User: The target is the hydrogenase maturation factor HypA, from an unclassified Candidatus Margulisiibacteriota: MLINESTVMHEMSIAQNIMDLCLEEGKKAKAEKIIKINIRIGRLTGIVSDSLTFCFDIMKEGTIADNAEMMIITNPVRLRCKKCETEYVVDDLPWMCANCDSLRYSIISGNEFYIESIELE

The starting design is a 64-residue minibinder: RRRARIYLVWRFDPERGEYVLPIALEQREGDPEPRLYSVAPPTPGVPAPSPEEVEEFRARVARQ

Backbone model:
Amino acid sequence: MLINESTVMHEMSIAQNIMDLCLEEGKKAKAEKIIKINIRIGRLTGIVSDSLTFCFDIMKEGTIADNAEMMIITNPVRLRCKKCETEYVVDDLPWMCANCDSLRYSIISGNEFYIESIELE
Amino acid sequence: RRRARIYLVWRFDPERGEYVLPIALEQREGDPEPRLYSVAPPTPGVPAPSPEEVEEFRARVARQ
């Protein structure tokens, strides 16, 4: 009951894609085991890391990733001010330029999601 | 058996609405630097990375 079903279904689809990619890379490398999967997730993606890890842990059983650890690093929101061109990182609303207090910005990062690296044996 | 790390460089393709994998680098334990492991799969309309792009990715990985 503590996990939203809609959120879990989303992370399950993502976890399946990660699993498929990792297994494909493991096969290409003729690996016996996948040890670690390093992932970067932007804060704006809305992906819940604990839910993603939970889904992956279920899916990895019986594969070469059975004992793999999923390591997730959350990337911050980085903006570029449209008024003064300053680049800055934000946490909470309101998103204001660190230099000139403008509320006009473009997003440099924070929407990304990717597998950064896979460790194999 | 030596451990290896596969670094994946993803590029978002807005025309396809999906991520494509142009470059993968492999670094086996004890090797001084990563080596080119694979180039993007043959996908129609997705150009292969240039030598400059490959070198940029290699340098980025080496800084890690």

Which site are we looking at?

Advisor: It spans a target helix, from Asn17 to Ala29, and the strand region from Phe113 to Glu121. The starting binder has no reliable placement there. All structures and binding effects here are computed predictions, not experimental measurements.

User: What happens with phenylalanine in place of both Arg1 and Leu21 in the binder?

Advisor: The modelled interface deteriorates. Neither the start nor this double loop mutant docks convincingly, so contacts cannot say why.

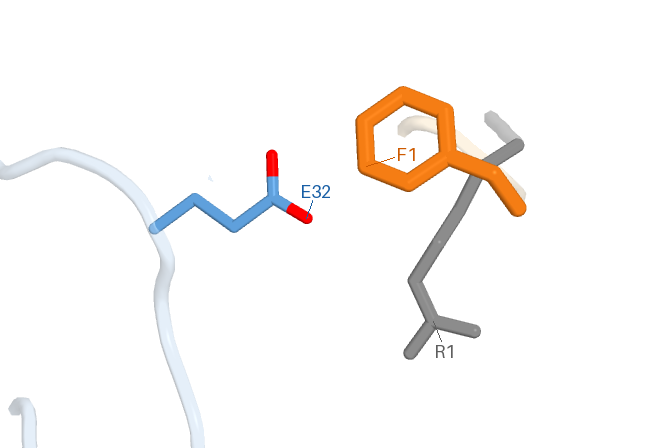
Phenylalanine in place of Arg1 near target Glu32, with the old binder overlaid on the new pose; old side chains are gray, new ones orange and target residues blue. Only one of the repeated predictions is pictured each time, with dashes for its possible hydrogen bonds; a bond that most other predictions lack is treated as absent in the text.

User: And tyrosine in place of Arg1, with glutamate in place of Gln64?

Advisor: Again the modelled interface deteriorates. Changing both chain ends makes the binder less positive, and its placement stays uncertain.

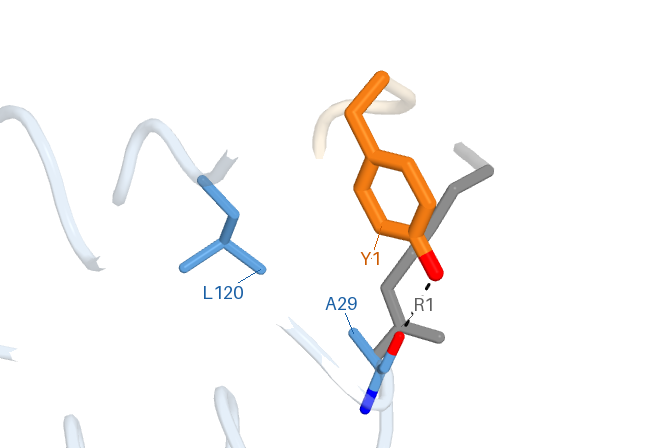
Tyrosine in place of Arg1, old binder overlaid, with target Ala29 and Leu120.

User: Tyrosine in place of Ala4, and leucine in place of Tyr37?

Advisor: This pair makes the modelled interface worse. The first strand gains a ring and the fourth loses one, with no dependable pose to interpret.

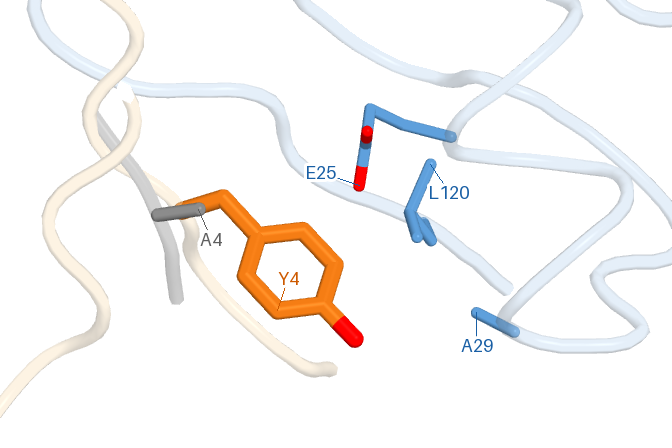
Tyrosine in place of Ala4, old binder overlaid, with target Glu25, Ala29 and Leu120.

User: Glutamine in place of both Arg5 and Tyr7?

Advisor: The modelled interface deteriorates. The first strand gives up a charge and an aromatic ring, and docking remains unresolved.

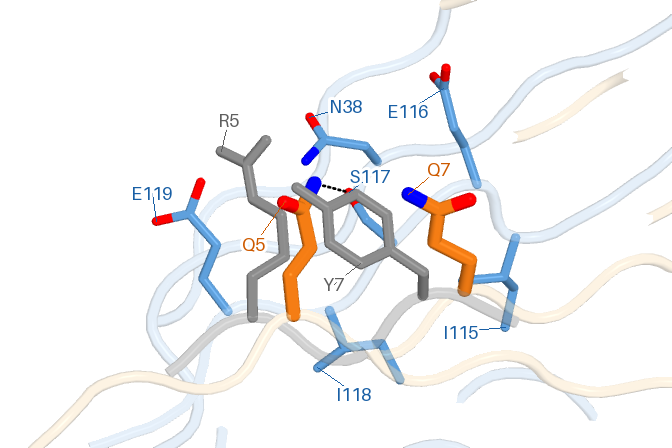
Glutamines in place of Arg5 and Tyr7, with target Asn38 and Ile115 through Glu119.

User: What about histidine in place of Arg5, and isoleucine in place of Leu8?

Advisor: Here the modelled interface worsens. Both substitutions lie in the first strand, but neither has contacts that can be trusted.

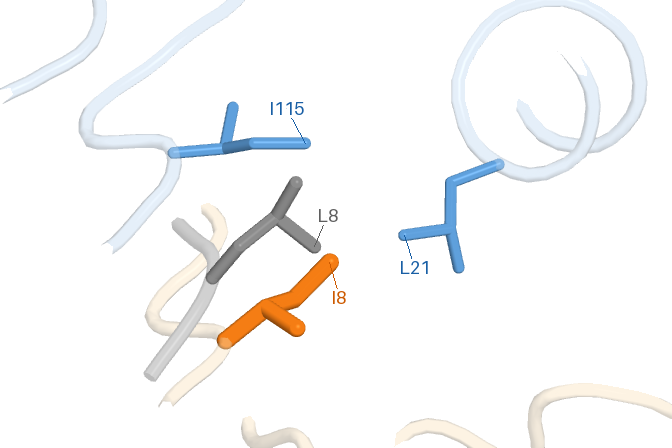
Isoleucine in place of Leu8, old binder overlaid, with target Leu21 and Ile115.

User: Alanine in place of Arg3, and serine in place of Ala4?

Advisor: The mutant's modelled interface deteriorates. Small side chains at the entry to the first strand leave the binder unplaced.

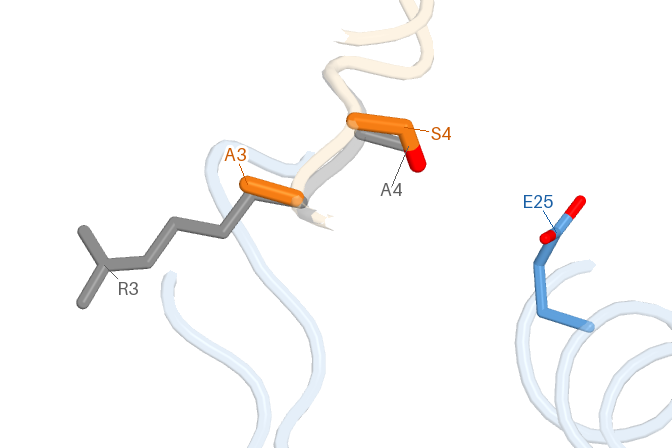
Alanine in place of Arg3 and serine in place of Ala4, old binder overlaid, with target Glu25.

User: Valine in place of Ala4, and alanine in place of Tyr37?

Advisor: The modelled interface loses ground. Valine generally suits strands, yet no credible pose emerges.

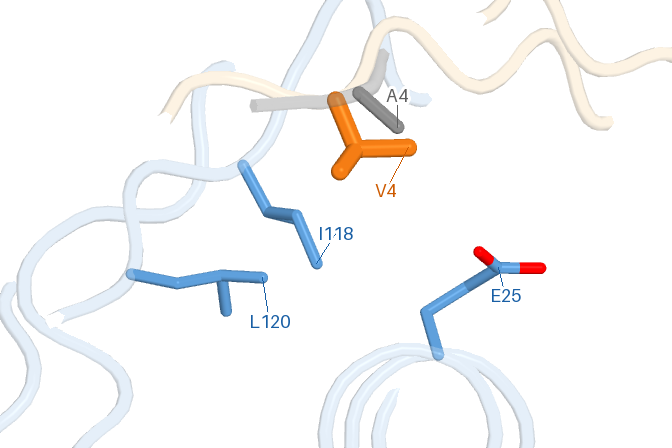
Valine in place of Ala4, old binder overlaid, with target Glu25, Ile118 and Leu120.

User: Glutamate in place of Tyr7, and isoleucine in place of Leu8?

Advisor: Together they worsen the modelled interface. Added negative charge might suit this glutamate-rich site poorly, but without a firm pose that is conjecture.

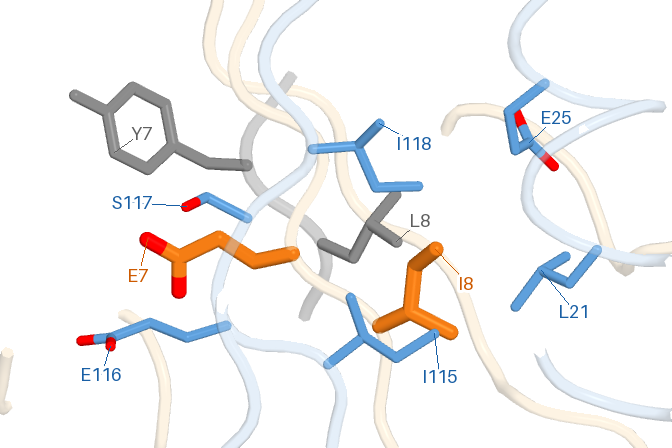
Glutamate in place of Tyr7 and isoleucine in place of Leu8, with target Leu21, Glu25 and Ile115 through Ile118.

User: Phenylalanine in place of Arg3, and histidine in place of Leu8?

Advisor: The modelled interface deteriorates. A loop becomes greasier and the first strand more polar, while placement is still too uncertain to explain it.

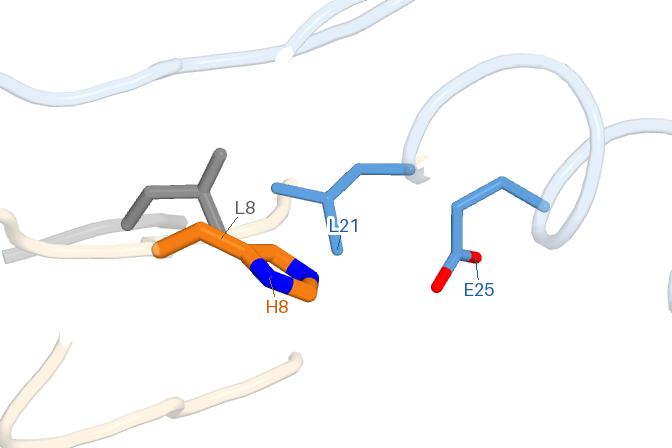
Histidine in place of Leu8, old binder overlaid, with target Leu21 and Glu25.

User: Alanine in place of Arg5, and aspartate in place of Tyr37?

Advisor: Deterioration of the modelled interface follows, again without reliable docking. Every mutant lacking Arg5 has fared worse, though each carries another substitution.

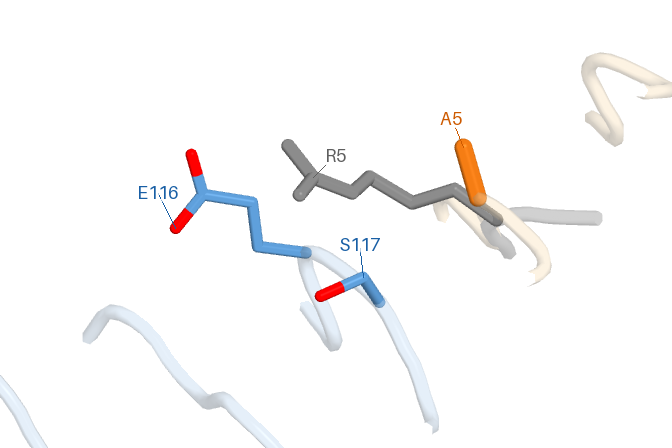
Alanine in place of Arg5, old binder overlaid, with target Glu116 and Ser117.

User: Leucine in place of Tyr37, and tyrosine in place of Gln64?

Advisor: The modelled interface is essentially unchanged, and the pose unsettled. The start remains the best design so far.

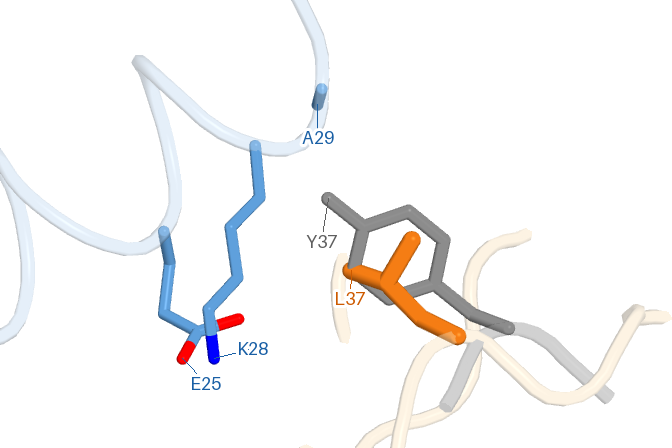
Leucine in place of Tyr37, with target Glu25, Lys28 and Ala29.

User: Threonine in place of Trp10, and leucine in place of Tyr37?

Advisor: The modelled interface improves greatly, and a definite pose appears. Binder Thr10, in the first strand, rests against target Tyr114 and hydrogen-bonds to the backbone of Ile115. Binder Leu37 only grazes target Glu25.

Threonine's small size and hydroxyl plausibly let it reach backbone that bulky tryptophan cannot. Earlier Leu37 mutants brought no gain, which points toward Thr10, although it is never tested alone. Both substitutions carry forward in the best design so far.

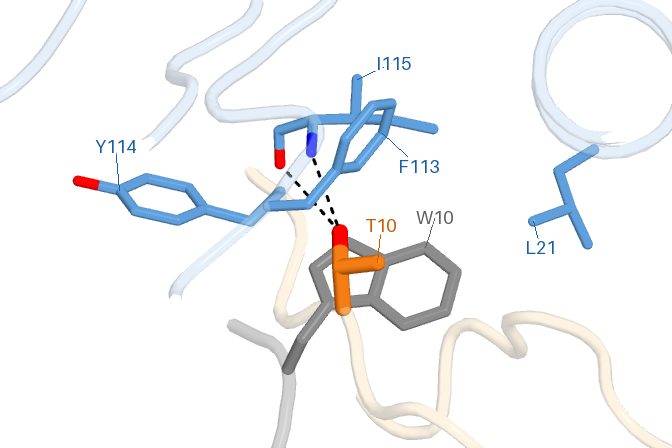
Threonine in place of Trp10, with target Leu21, Phe113, Tyr114 and Ile115.

User: From there, isoleucine in place of Leu8, and proline in place of Thr10?

Advisor: The modelled interface deteriorates sharply, and the definite pose disappears. Beforehand, binder Leu8 lies against target Glu25 and Ile115 and pairs backbones with Glu116, while Thr10 bonds to Ile115. Proline has neither a hydroxyl nor a backbone NH, so it may disrupt this strand pairing, but isoleucine could contribute too.

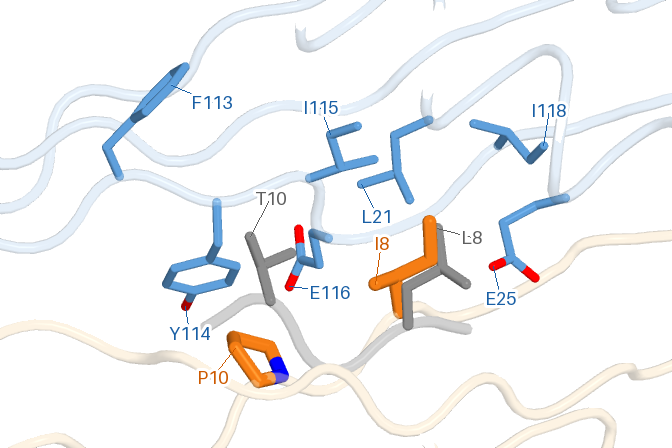
Isoleucine in place of Leu8 and proline in place of Thr10, with target Leu21, Glu25, Phe113 through Glu116, and Ile118.

User: Glycine in place of Ala4, and arginine in place of Glu18?

Advisor: With these the modelled interface improves. Binder Gly4 keeps alanine's backbone hydrogen bond with target Leu120, and Arg18, in the second strand, just brushes target Asn17, as glutamate does.

The contact changes lie elsewhere. Binder Leu8 trades target Glu25 for Ile118, Glu26 meets target Ala29, and Arg28 settles against Leu120. Binder Ile6 loses its packing with target Ile118, and Arg1 its hydrogen bond to the Lys30 backbone. Glycine may allow a small repositioning, or arginine may suit the acidic target; their effects cannot be separated. This becomes the best design so far.

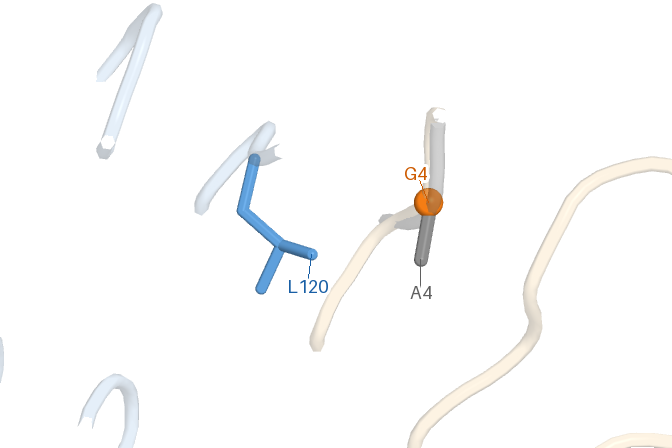
Glycine in place of Ala4, with target Leu120.

User: Next, glutamate in place of Arg2, and proline in place of Thr10?

Advisor: The modelled interface deteriorates badly. Binder loop position 2 only skims target Leu120 and Glu121 either way. Pro10 still touches target Tyr114 but loses the hydrogen bond to Ile115.

New contacts from binder Ile6, Leu8 and Tyr19, to target Ala29, Glu116 and Phe113 respectively, do not compensate. The missing bond is a likely cause, though glutamate near Glu121 could add repulsion.

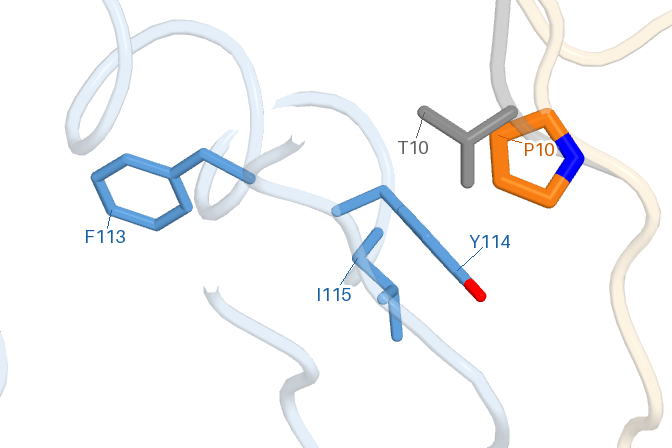
Proline in place of Thr10, with target Phe113, Tyr114 and Ile115.

User: Isoleucine in place of Leu8, and glutamine in place of Val9?

Advisor: This mutant's modelled interface deteriorates. Binder Ile8 keeps target Ile115 and gains a backbone bond with Glu116, but loses Ile118. Binder Ala24 newly touches target Glu25, and position 9 makes no lasting contact with either side chain. Poorer hydrophobic packing might be responsible, or glutamine might support the strand less well than valine.

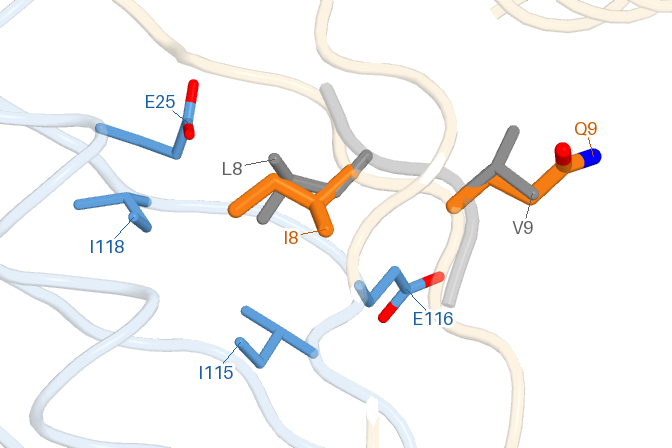
Isoleucine in place of Leu8 and glutamine in place of Val9, with target Glu25, Ile115, Glu116 and Ile118.

User: What about isoleucine in place of Leu8 and proline in place of Thr10, now alongside Gly4 and Arg18?

Advisor: The modelled interface deteriorates severely. Binder Ile8 retains both target Ile115 and Ile118 and adds the Glu116 backbone bond, so isoleucine need not cost that packing. Pro10 stays against target Tyr114 but again lacks the Ile115 hydrogen bond. Every Pro10 mutant fares far worse, making proline the likelier cause.

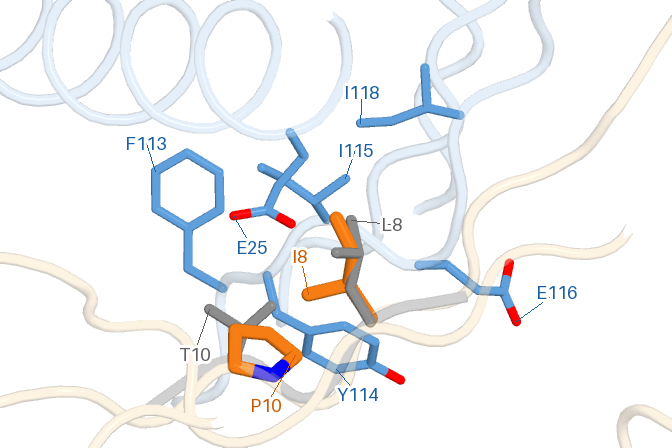
Isoleucine in place of Leu8 and proline in place of Thr10, with target Glu25, Phe113 through Glu116, and Ile118.

User: Which design is best overall?

Advisor: The one carrying Gly4, Thr10, Arg18 and Leu37. Its modelled interface is confident and greatly improved over the start: RRRGRIYLVTRFDPERGRYVLPIALEQREGDPEPRLLSVAPPTPGVPAPSPEEVEEFRARVARQ

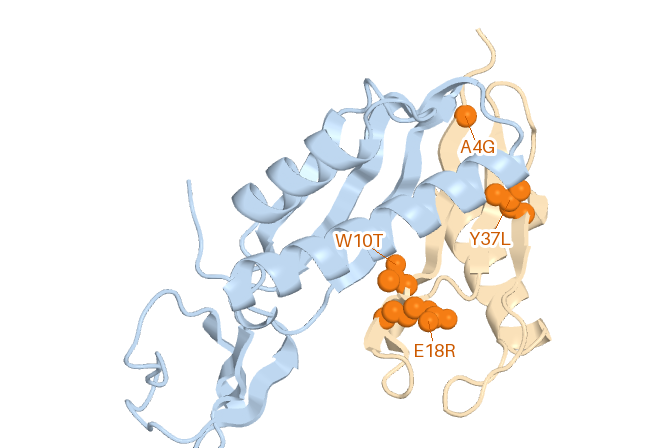
The final complex, target pale blue and binder pale orange, with side chains that differ from the start as orange spheres.

User: So what does this target want from a binder?

Advisor: The predictions favor a binder strand paired along the target's strand. Binder Gly4 and Ile6 make backbone hydrogen bonds with target Leu120 and Ile118, and a small hydroxyl-bearing residue, Thr10, bonds to the Ile115 backbone beside Tyr114. Positively charged binder Arg5 forms a salt bridge with target Glu119 and a hydrogen bond to Ser117.

Aliphatic side chains supply much of the packing: binder Ile6 against target Glu25 and Leu120, Leu8 against Ile115 and Ile118, and binder Leu21 against target Leu21, Glu25 and Ile115. Aromatic binder Tyr19 lies on target Phe113. Along the target helix, binder Leu37 covers Lys28 and Ala29, Ser38 hydrogen-bonds to Glu25, and Arg28 bonds to the Ala29 backbone.

Above all, the predictions disfavor proline at binder position 10, and probably tryptophan there too. Replacing Arg5 or Leu8, or enlarging position 4, also accompanies poorer modelled interfaces, though always alongside another substitution.